Designing a minibinder for Flavobacteriales amidophosphoribosyltransferase

This site on amidophosphoribosyltransferase from Flavobacteriales presents two kinds of chemistry at once. Tryptophan, tyrosine and leucine side chains offer surfaces to bury, while the lysines, arginines and asparagines around them need water or polar partners. A binder has to cover the first group without stranding the second.

Target sequence: MFLVDLLFPNRCLECKRIIHPEEVVCELCFNQINFTHHHISESNLLTEKCRLLFPIENAFALMQFERQSTSQKIIHQLKYGRREKIGKIIANWTAEKLDFSHSKPDLLVTVPLHPKKLKERGYNQLHLFADELSKNLKIPCEHTLIKRNFYKKAQAKKKKEQRNFNENLFSITRNISNHHILVIDDVFTTGNTMSAVAWEILKAGDNKVSVLVMAMD

Starting binder, 71 residues with two helices: GDDDDDDDDDDDDEERDEFIEEAYAALMQPFRELYRANGGKATKSMLAAYEDLQKVFKDFADALLDLFDDD

Predicted structure:
């Protein structure tokens, strides 16, 4: 136990009681988390939602997203709070629940954060989560395979011929084929972002796509 | 996915980005219908249609930026 822990004890995100430094919530509040209890090796609600959008291999969501709930607070803290610690803990929760019985991904890939938001935060919290998950699963992770393209004020001020519009909303930054890629994101809502990313991966080669999210709405 | 951000920056930029992403999703809807109608499979002709929709989206984004290029 470090001196900092005596002065600034770790507190439960929900009820604020003092908890072990390696925890996010106390036991009572942990039992209140709306985990999906998905099995990634079997069809589940997220698999069915994704199947309507693209050829999905497997899907997993750790939690059900609920406003004013513990799951929302955890995701918010991942973005703005105890960065490395929370991402590592959530990745460990996730790894304990994953069983790739029939089809193990060979590559983890993160959905890129909007660059404006990345500059404001100074980091991508999804990278911290994915890196720890990569370590637990012993599957390599890439943060730069998928590029998010968007239209900034700088491009708006260029002449039409000088604008860089030759790229899709998302693009793949290198040749990739014959991989089973697990695409990682924080929250799944409509699936529009995931669908856009998945189709770029699928058209890039003979690839399979699985999805992992911290929460689904 | 798109992050739930506490963005304290220029609202015009965020509103524009959201509009573009929503337009992309709407533009890709016919491809999604083809995909579902074909039993969750994409043929070569369907992937060609996907690329054509991407070209249309790029033209739309370019036209949108022309509107904001008018000082």
């Amino acid at each position: 136990m470090f001196l900092v822990d005596l002065l600034f004890p770790n507190r439960c995100l929900e009820c604020k009681r003092i908890i072990h430094p390696e925890e996010v919530v106390c036991e009572l509040c942990f039992n209140q988390i709306n985990f999906t209890h998905h099995h990634i090796s079997e069809s589940n609600l997220l698999t069915e939602k994704c199947r309507l959008l693209f050829p999905i291999e497997n899907a997993f969501a750790l939690m059900q997203f609920e406003r004013q709930s513990t799951s929302q607070k955890i995701i918010h803290q991942l973005k703005y709070g105890r960065r490395e610690k929370i991402g590592k803990i959530i990745a460990n929760w996730t790894a304990e629940k994953l069983d790739f019985s029939h089809s193990k991904p060979d590559l983890l890939v993160t959905v890129p954060l909007h660059p404006k938001k990345l500059k404001e935060r100074g980091y991508n919290q999804l990278h911290l989560f994915a890196d720890e998950l990569s370590k637990n699963l012993k599957i390599p992770c890439e943060h730069t395979l998928i590029k998010r393209n968007f239209y900034k004020k700088a491009q708006a001020k260029k002449k039409k011929e000088q604008r860089n519009f030759n790229e899709n909303l998302f693009s793949i930054t290198r040749n990739i084929s014959n991989h089973h890629i697990l695409v990682i994101d924080d929250v799944f809502t409509t699936g529009n972002t995931m669908s856009a990313v998945a189709w770029e991966i699928l058209k890039a080669g003979d690839n399979k796509v699985s999805v992992l999210v911290m929460a689904m709405d | 996915g798109d992050d739930d951000d506490d963005d304290d920056d220029d609202d015009d930029d965020e509103e524009r980005d959201e509009f573009i992403e929503e337009a992309y999703a709407a533009l890709m809807q016919p491809f999604r219908e083809l995909y579902r109608a074909n039993g969750g499979k994409a043929t070569k002709s369907m992937l060609a249609a996907y690329e054509d929709l991407q070209k249309v989206f790029k033209d739309f984004a370019d036209a949108l930026l022309d509107l904001f290029d008018d000082d």

All structures and binding outcomes here are computed predictions, not measurements. Each design mutates the parent sequence, meaning the best one so far. Residues belong to the binder unless marked as the target's.

Problem 1. Can F31L be made without losing predicted binding?

Solution. No, binding is expected to drop sharply. F31, in the first helix, rests against target W199, and with leucine there the binder cannot be placed reliably. Leucine is still hydrophobic, so the size or flat face of the ring probably matters. The parent sequence stays.

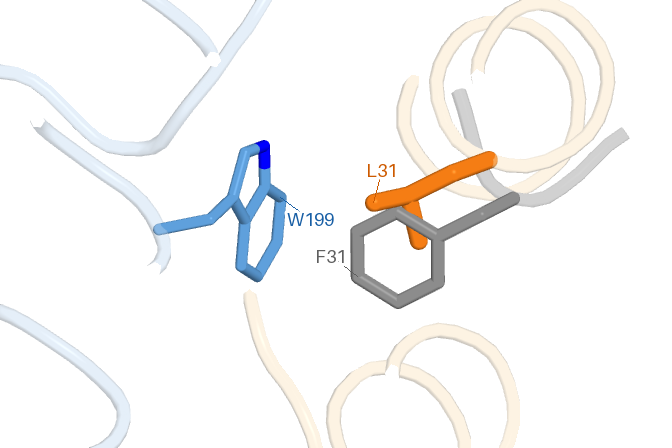
F31L beside target W199, with the old side chain gray, the new one orange and the target blue. These views use one predicted model apiece and draw its polar contacts as dashes; the text goes by what most predictions agree on, which may be fewer bonds.

Problem 2. Does F31I+K58H give better predicted affinity than the parent sequence has?

Solution. No, predicted affinity is much poorer, and no dependable complex emerges. The pair removes the ring beside target W199 and a second-helix lysine that lies along target residues F165 to N168. Design 1 makes position 31 a suspect, but neither mutation is isolated here. Both are dropped.

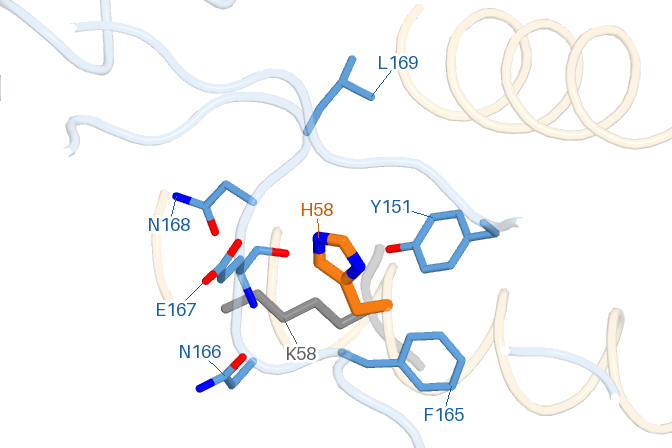
K58H, laid onto the earlier design's pose, near target F165, N166, E167 and N168.

Problem 3. Is K58N predicted to make this a weaker binder?

Solution. No, it is predicted to make a much stronger one. K58 stretches along the target loop from F165 to N168, hydrogen bonding to that loop's N166 backbone and to its N168. The shorter, neutral asparagine keeps only the bond to target N168. The binder shifts, bringing L47 against target K203 and giving up some contacts, including that of L65 with target A156. The new seating may be more favorable, though the contacts alone do not explain so large a gain. K58N enters the parent sequence.

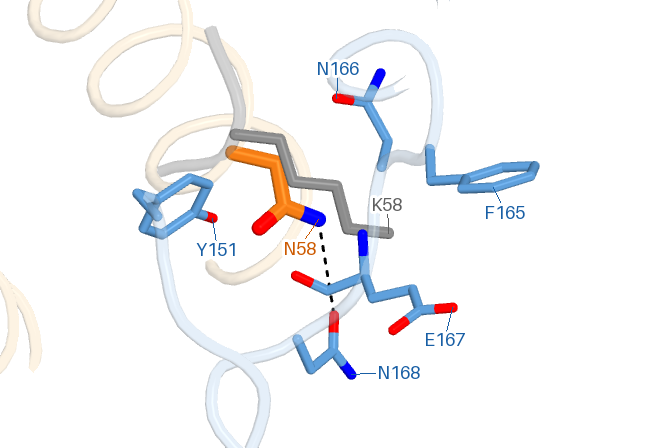
K58N with target Y151 and the target loop from F165 to N168.

Problem 4. If D10E were built, would it be expected to bind better than the parent sequence?

Solution. Probably not; they are predicted to be about even. D10, early in the first helix, makes a backbone hydrogen bond to target K116. The longer glutamate forms a salt bridge with that lysine instead, and N58 gains a bond to the backbone of target F165. Salt bridges compete with water, which may be why the trade brings little. D10 stays.

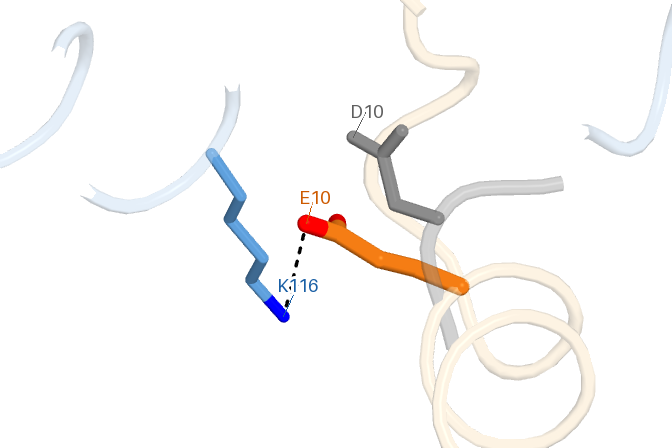
D10E beside target K116.

Problem 5. Can Y35W+D70N be introduced at no cost to predicted binding?

Solution. No, modelled binding falls steeply, with no trustworthy placement of the binder. Y35 sits among target L52, L53, F54, P55 and W199 and hydrogen bonds to the backbone of target R51 and F54. Tryptophan is bulkier and lacks the hydroxyl. Since D70 in the tail has no lasting contact, Y35W is the likelier cause, though unproven. Neither is kept.

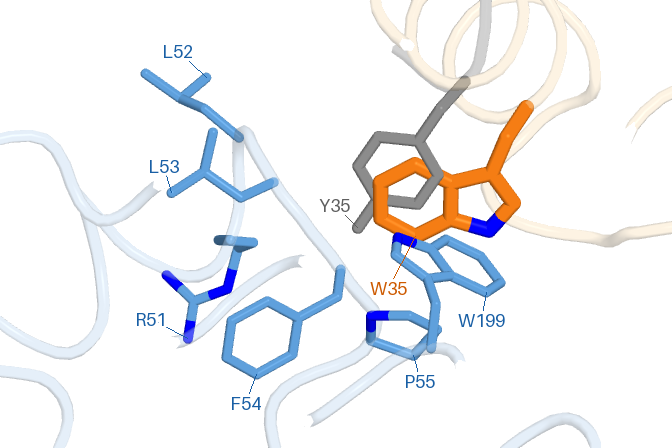
Y35W among target residues R51 to P55 and W199.

Problem 6. Does G1T+D5E+D13A+Q54D improve on the predicted affinity of the parent sequence?

Solution. No, computed affinity is far poorer and the binding arrangement becomes uncertain. G1 and D5 have no regular partners, D13 only grazes target K153, and Q54 leans on target N168. Aspartate at 54 might bring an unwelcome charge near target E200, but the four effects cannot be separated. The set is discarded.

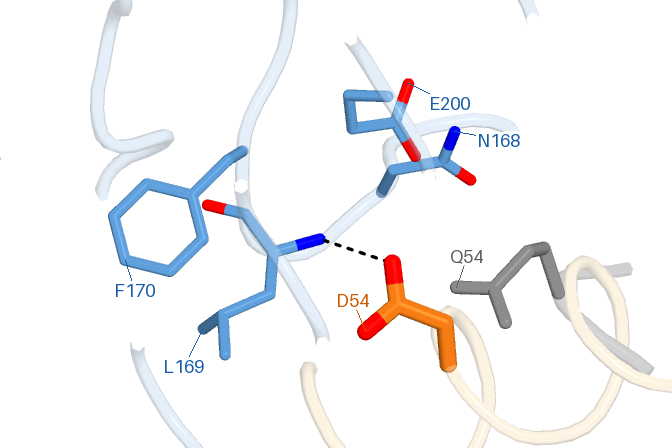
Q54D near target N168, L169, F170 and E200.

Problem 7. Does D10M+A42I weaken predicted binding?

Solution. Yes, it is predicted to be weaker. In the loop between the helices, A42 touches target W199, and the larger isoleucine also reaches target P55 and L202. However, M10 loses the bond to target K116 and the binder moves, parting E14 from target K116 and L47 from target W199. The added hydrophobic contact apparently fails to repay these losses, and the parent sequence stands.

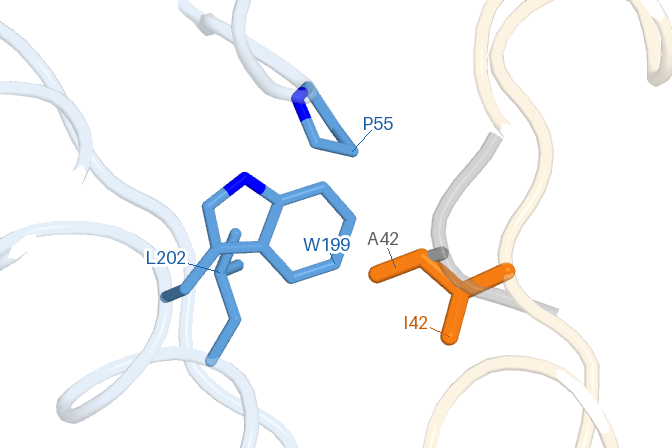
A42I with target P55, W199 and L202.

Problem 8. Assuming D17E were built, would it beat the parent sequence at binding?

Solution. Probably not; it is predicted to fall far short. D17, in the first helix, hydrogen bonds to target H114. Glutamate, one carbon longer, instead lies against target F150 and Y151 and bonds to the latter's backbone. E21, F57 and L65 gain contacts, while L47 leaves target K203. These changes do not readily explain the large setback. D17 stays.

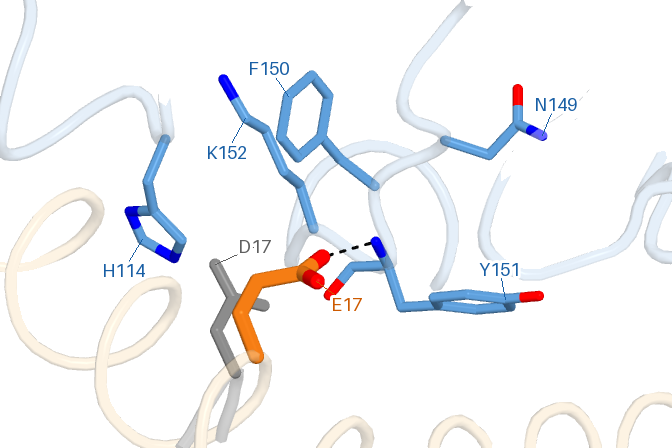
D17E near target H114, F150 and Y151.

Problem 9. Can D13W+A25N+R32T+Y50V be made while preserving predicted binding?

Solution. No, a large loss is expected, and the binder finds no convincing position. In the parent sequence, D13 skims target K153, A25 and R32 meet target N192, and R32 also touches target L53. Y50 covers target W199, E200 and K203, hydrogen bonding to the glutamate. Threonine and valine probably lack the reach for these roles, but no single mutation can be blamed. None is retained.

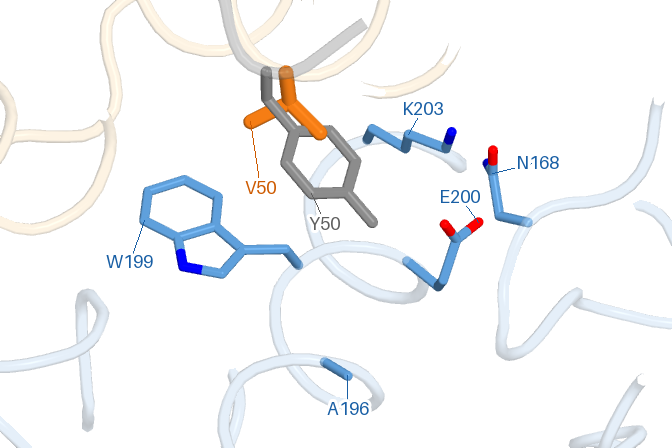
Y50V near target W199, E200 and K203.

Problem 10. Does D11L+D17E+M46V+D69A give higher predicted affinity than the parent sequence?

Solution. Yes, predicted affinity is better. V46 meets target W199, where methionine had no consistent contact. A69 settles against target A156, which aspartate only brushed, and L11 gives up a faint contact with target K116. E17 again trades target H114 for target F150 and Y151, while R32 gains a hydrogen bond to target S195. Because D17E alone fares badly, its companions appear to compensate, perhaps through hydrophobic contact or reduced negative charge. All four join the parent sequence.

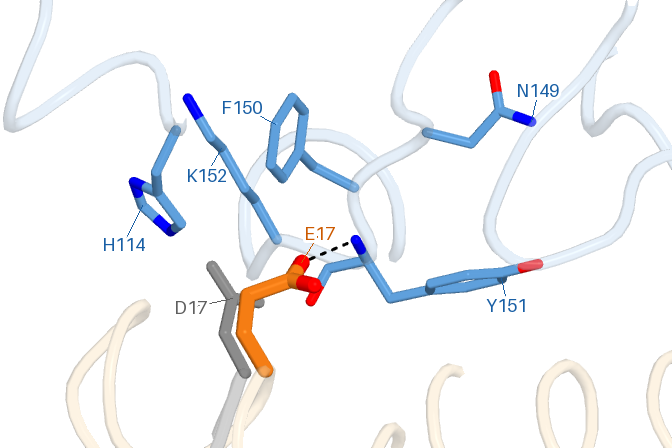
D17E with target H114 and target residues N149 to K152.

Problem 11. Is E14D expected to make the binder weaker?

Solution. No, predicted binding is essentially unchanged. E14 hardly reaches target K116, whereas aspartate sits against it and forms a salt bridge. D62 also pairs with target K160. As in design 4, extra charge pairing brings no clear benefit, so E14 stays.

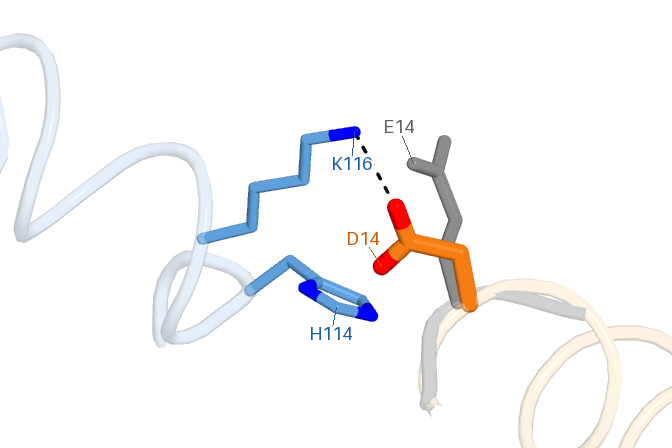
E14D beside target H114 and K116.

Problem 12. If D7Y+Y35D were built, would it bind better than the parent sequence?

Solution. Probably not; predicted binding is far worse, with no well-defined complex. D7 has no stable partner to lose. Aspartate at 35 removes the ring lying against target L53, F54, P55 and W199 and puts a charge by this hydrophobic patch. That is the more plausible cause, although the mutations come together. Both are rejected.

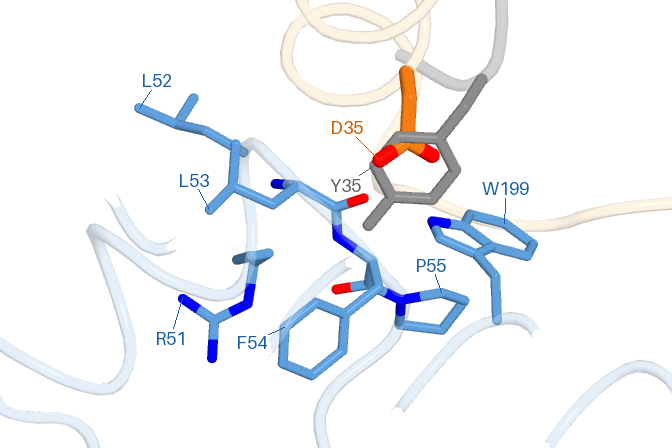
Y35D, laid onto the earlier design's pose, among target residues R51 to P55 and W199.

Problem 13. Can Q54M+N58R be added without sacrificing predicted binding?

Solution. Yes, binding is expected to improve. Methionine keeps contact with target N168 but surrenders glutamine's hydrogen bonds to target K203 and the target N166 backbone. Arginine leaves target F165 to lie along target N166 and E167 and bond to target N168. Elsewhere, M28 meets target W199 and L47 meets target L202, while Y24 and Y50 lose target N168. Better hydrophobic packing may outweigh the lost bonds, but the credit belongs to the pair. Both enter the parent sequence.

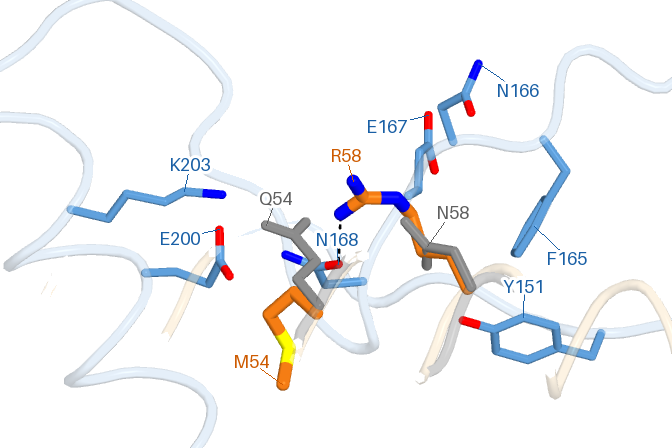
Q54M+N58R near target N166, E167, N168 and K203.

Problem 14. Does Q29E raise predicted affinity above that of the parent sequence?

Solution. No, computed affinity is about equal. Neither glutamine nor glutamate at this first-helix position holds a target contact, which probably explains why the new charge is tolerated. Q29 stays.

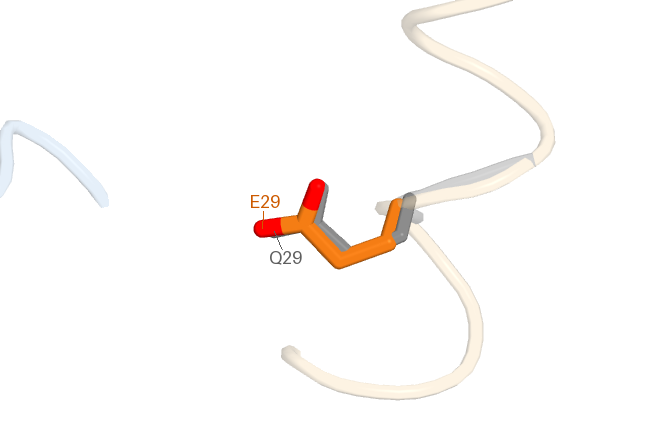
Q29E, with no target residue close enough to draw.

Problem 15. Does Y35F+G40L+F57M+R58M make a weaker predicted binder?

Solution. Yes, it is predicted to be much weaker, and its placement is unresolved. Phenylalanine at 35 lacks the hydroxyl for bonding to the target backbone. G40 lies at the edge of target P55, F57 contacts target Y151, N168 and L169, and R58 bonds to target N168. Lost hydrogen bonds, a lost ring or a less flexible loop could each contribute. The parent sequence is unchanged.

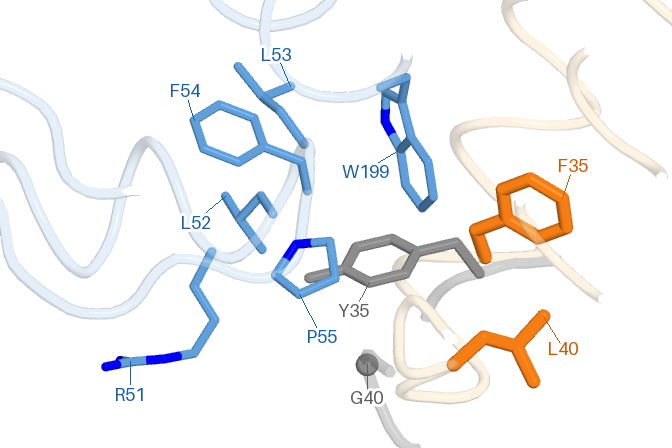
Y35F+G40L, laid onto the earlier design's pose, near target R51, F54, P55 and W199.

Problem 16. Assuming Y24F+R32K+M54N+L65I were built, would it outdo the parent sequence at binding?

Solution. Probably not; it is predicted to trail badly, without a credible bound arrangement. Y24 touches target L169 and A196, M54 touches target N168, and L65 fits against target Y151, A156 and R163. R32 bonds to target N192 and S195, which lysine may struggle to bridge. Several of these swaps look mild, but their separate costs are unknown. None is kept.

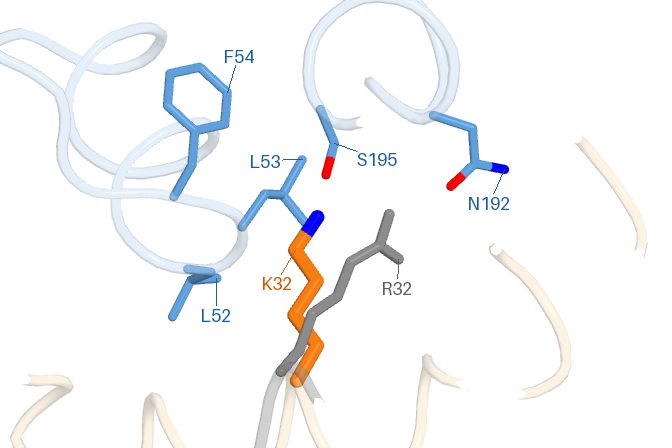
R32K, laid onto the earlier design's pose, near target L53, N192 and S195.

The best overall is design 13, predicted to bind far better than the start and with a confidently modelled interface. Relative to the start, it carries D11L+D17E+M46V+Q54M+K58R+D69A.

Final sequence: GDDDDDDDDDLDDEEREEFIEEAYAALMQPFRELYRANGGKATKSVLAAYEDLMKVFRDFADALLDLFADD

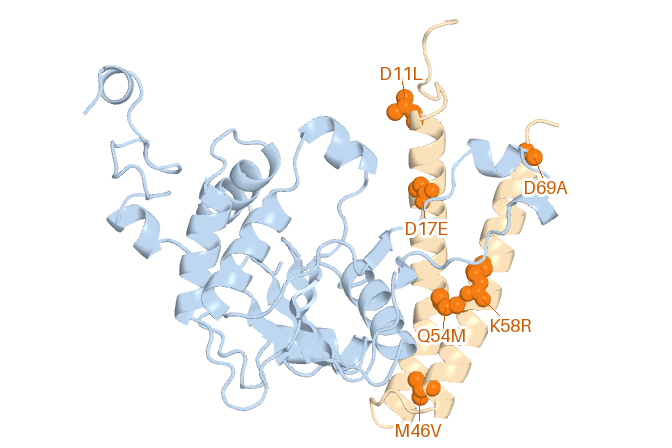
The final complex, with the target pale blue, the binder pale orange and side chains that differ from the start as orange spheres.

The predictions favor a binder that surrounds target W199 with aromatic residues at 31, 35 and 50, supported by hydrophobic M28, V46 and L47. The evidence is most direct for F31. Every design replacing Y35 also fares badly, though always with other mutations present. I20, F57, A61 and L65 provide a second nonpolar surface around target Y151, while R32, Y35 and Y50 supply hydrogen bonds.

Near target N168, the predictions prefer asparagine to lysine at 58, and arginine paired with M54 better still. Acidic E21, E51, D62 and D66 complement the target's basic residues, but added salt bridges to target K116 bring little. The changes to avoid are replacing the ring at 31 with an aliphatic side chain, disturbing Y35, and making D17E on its own.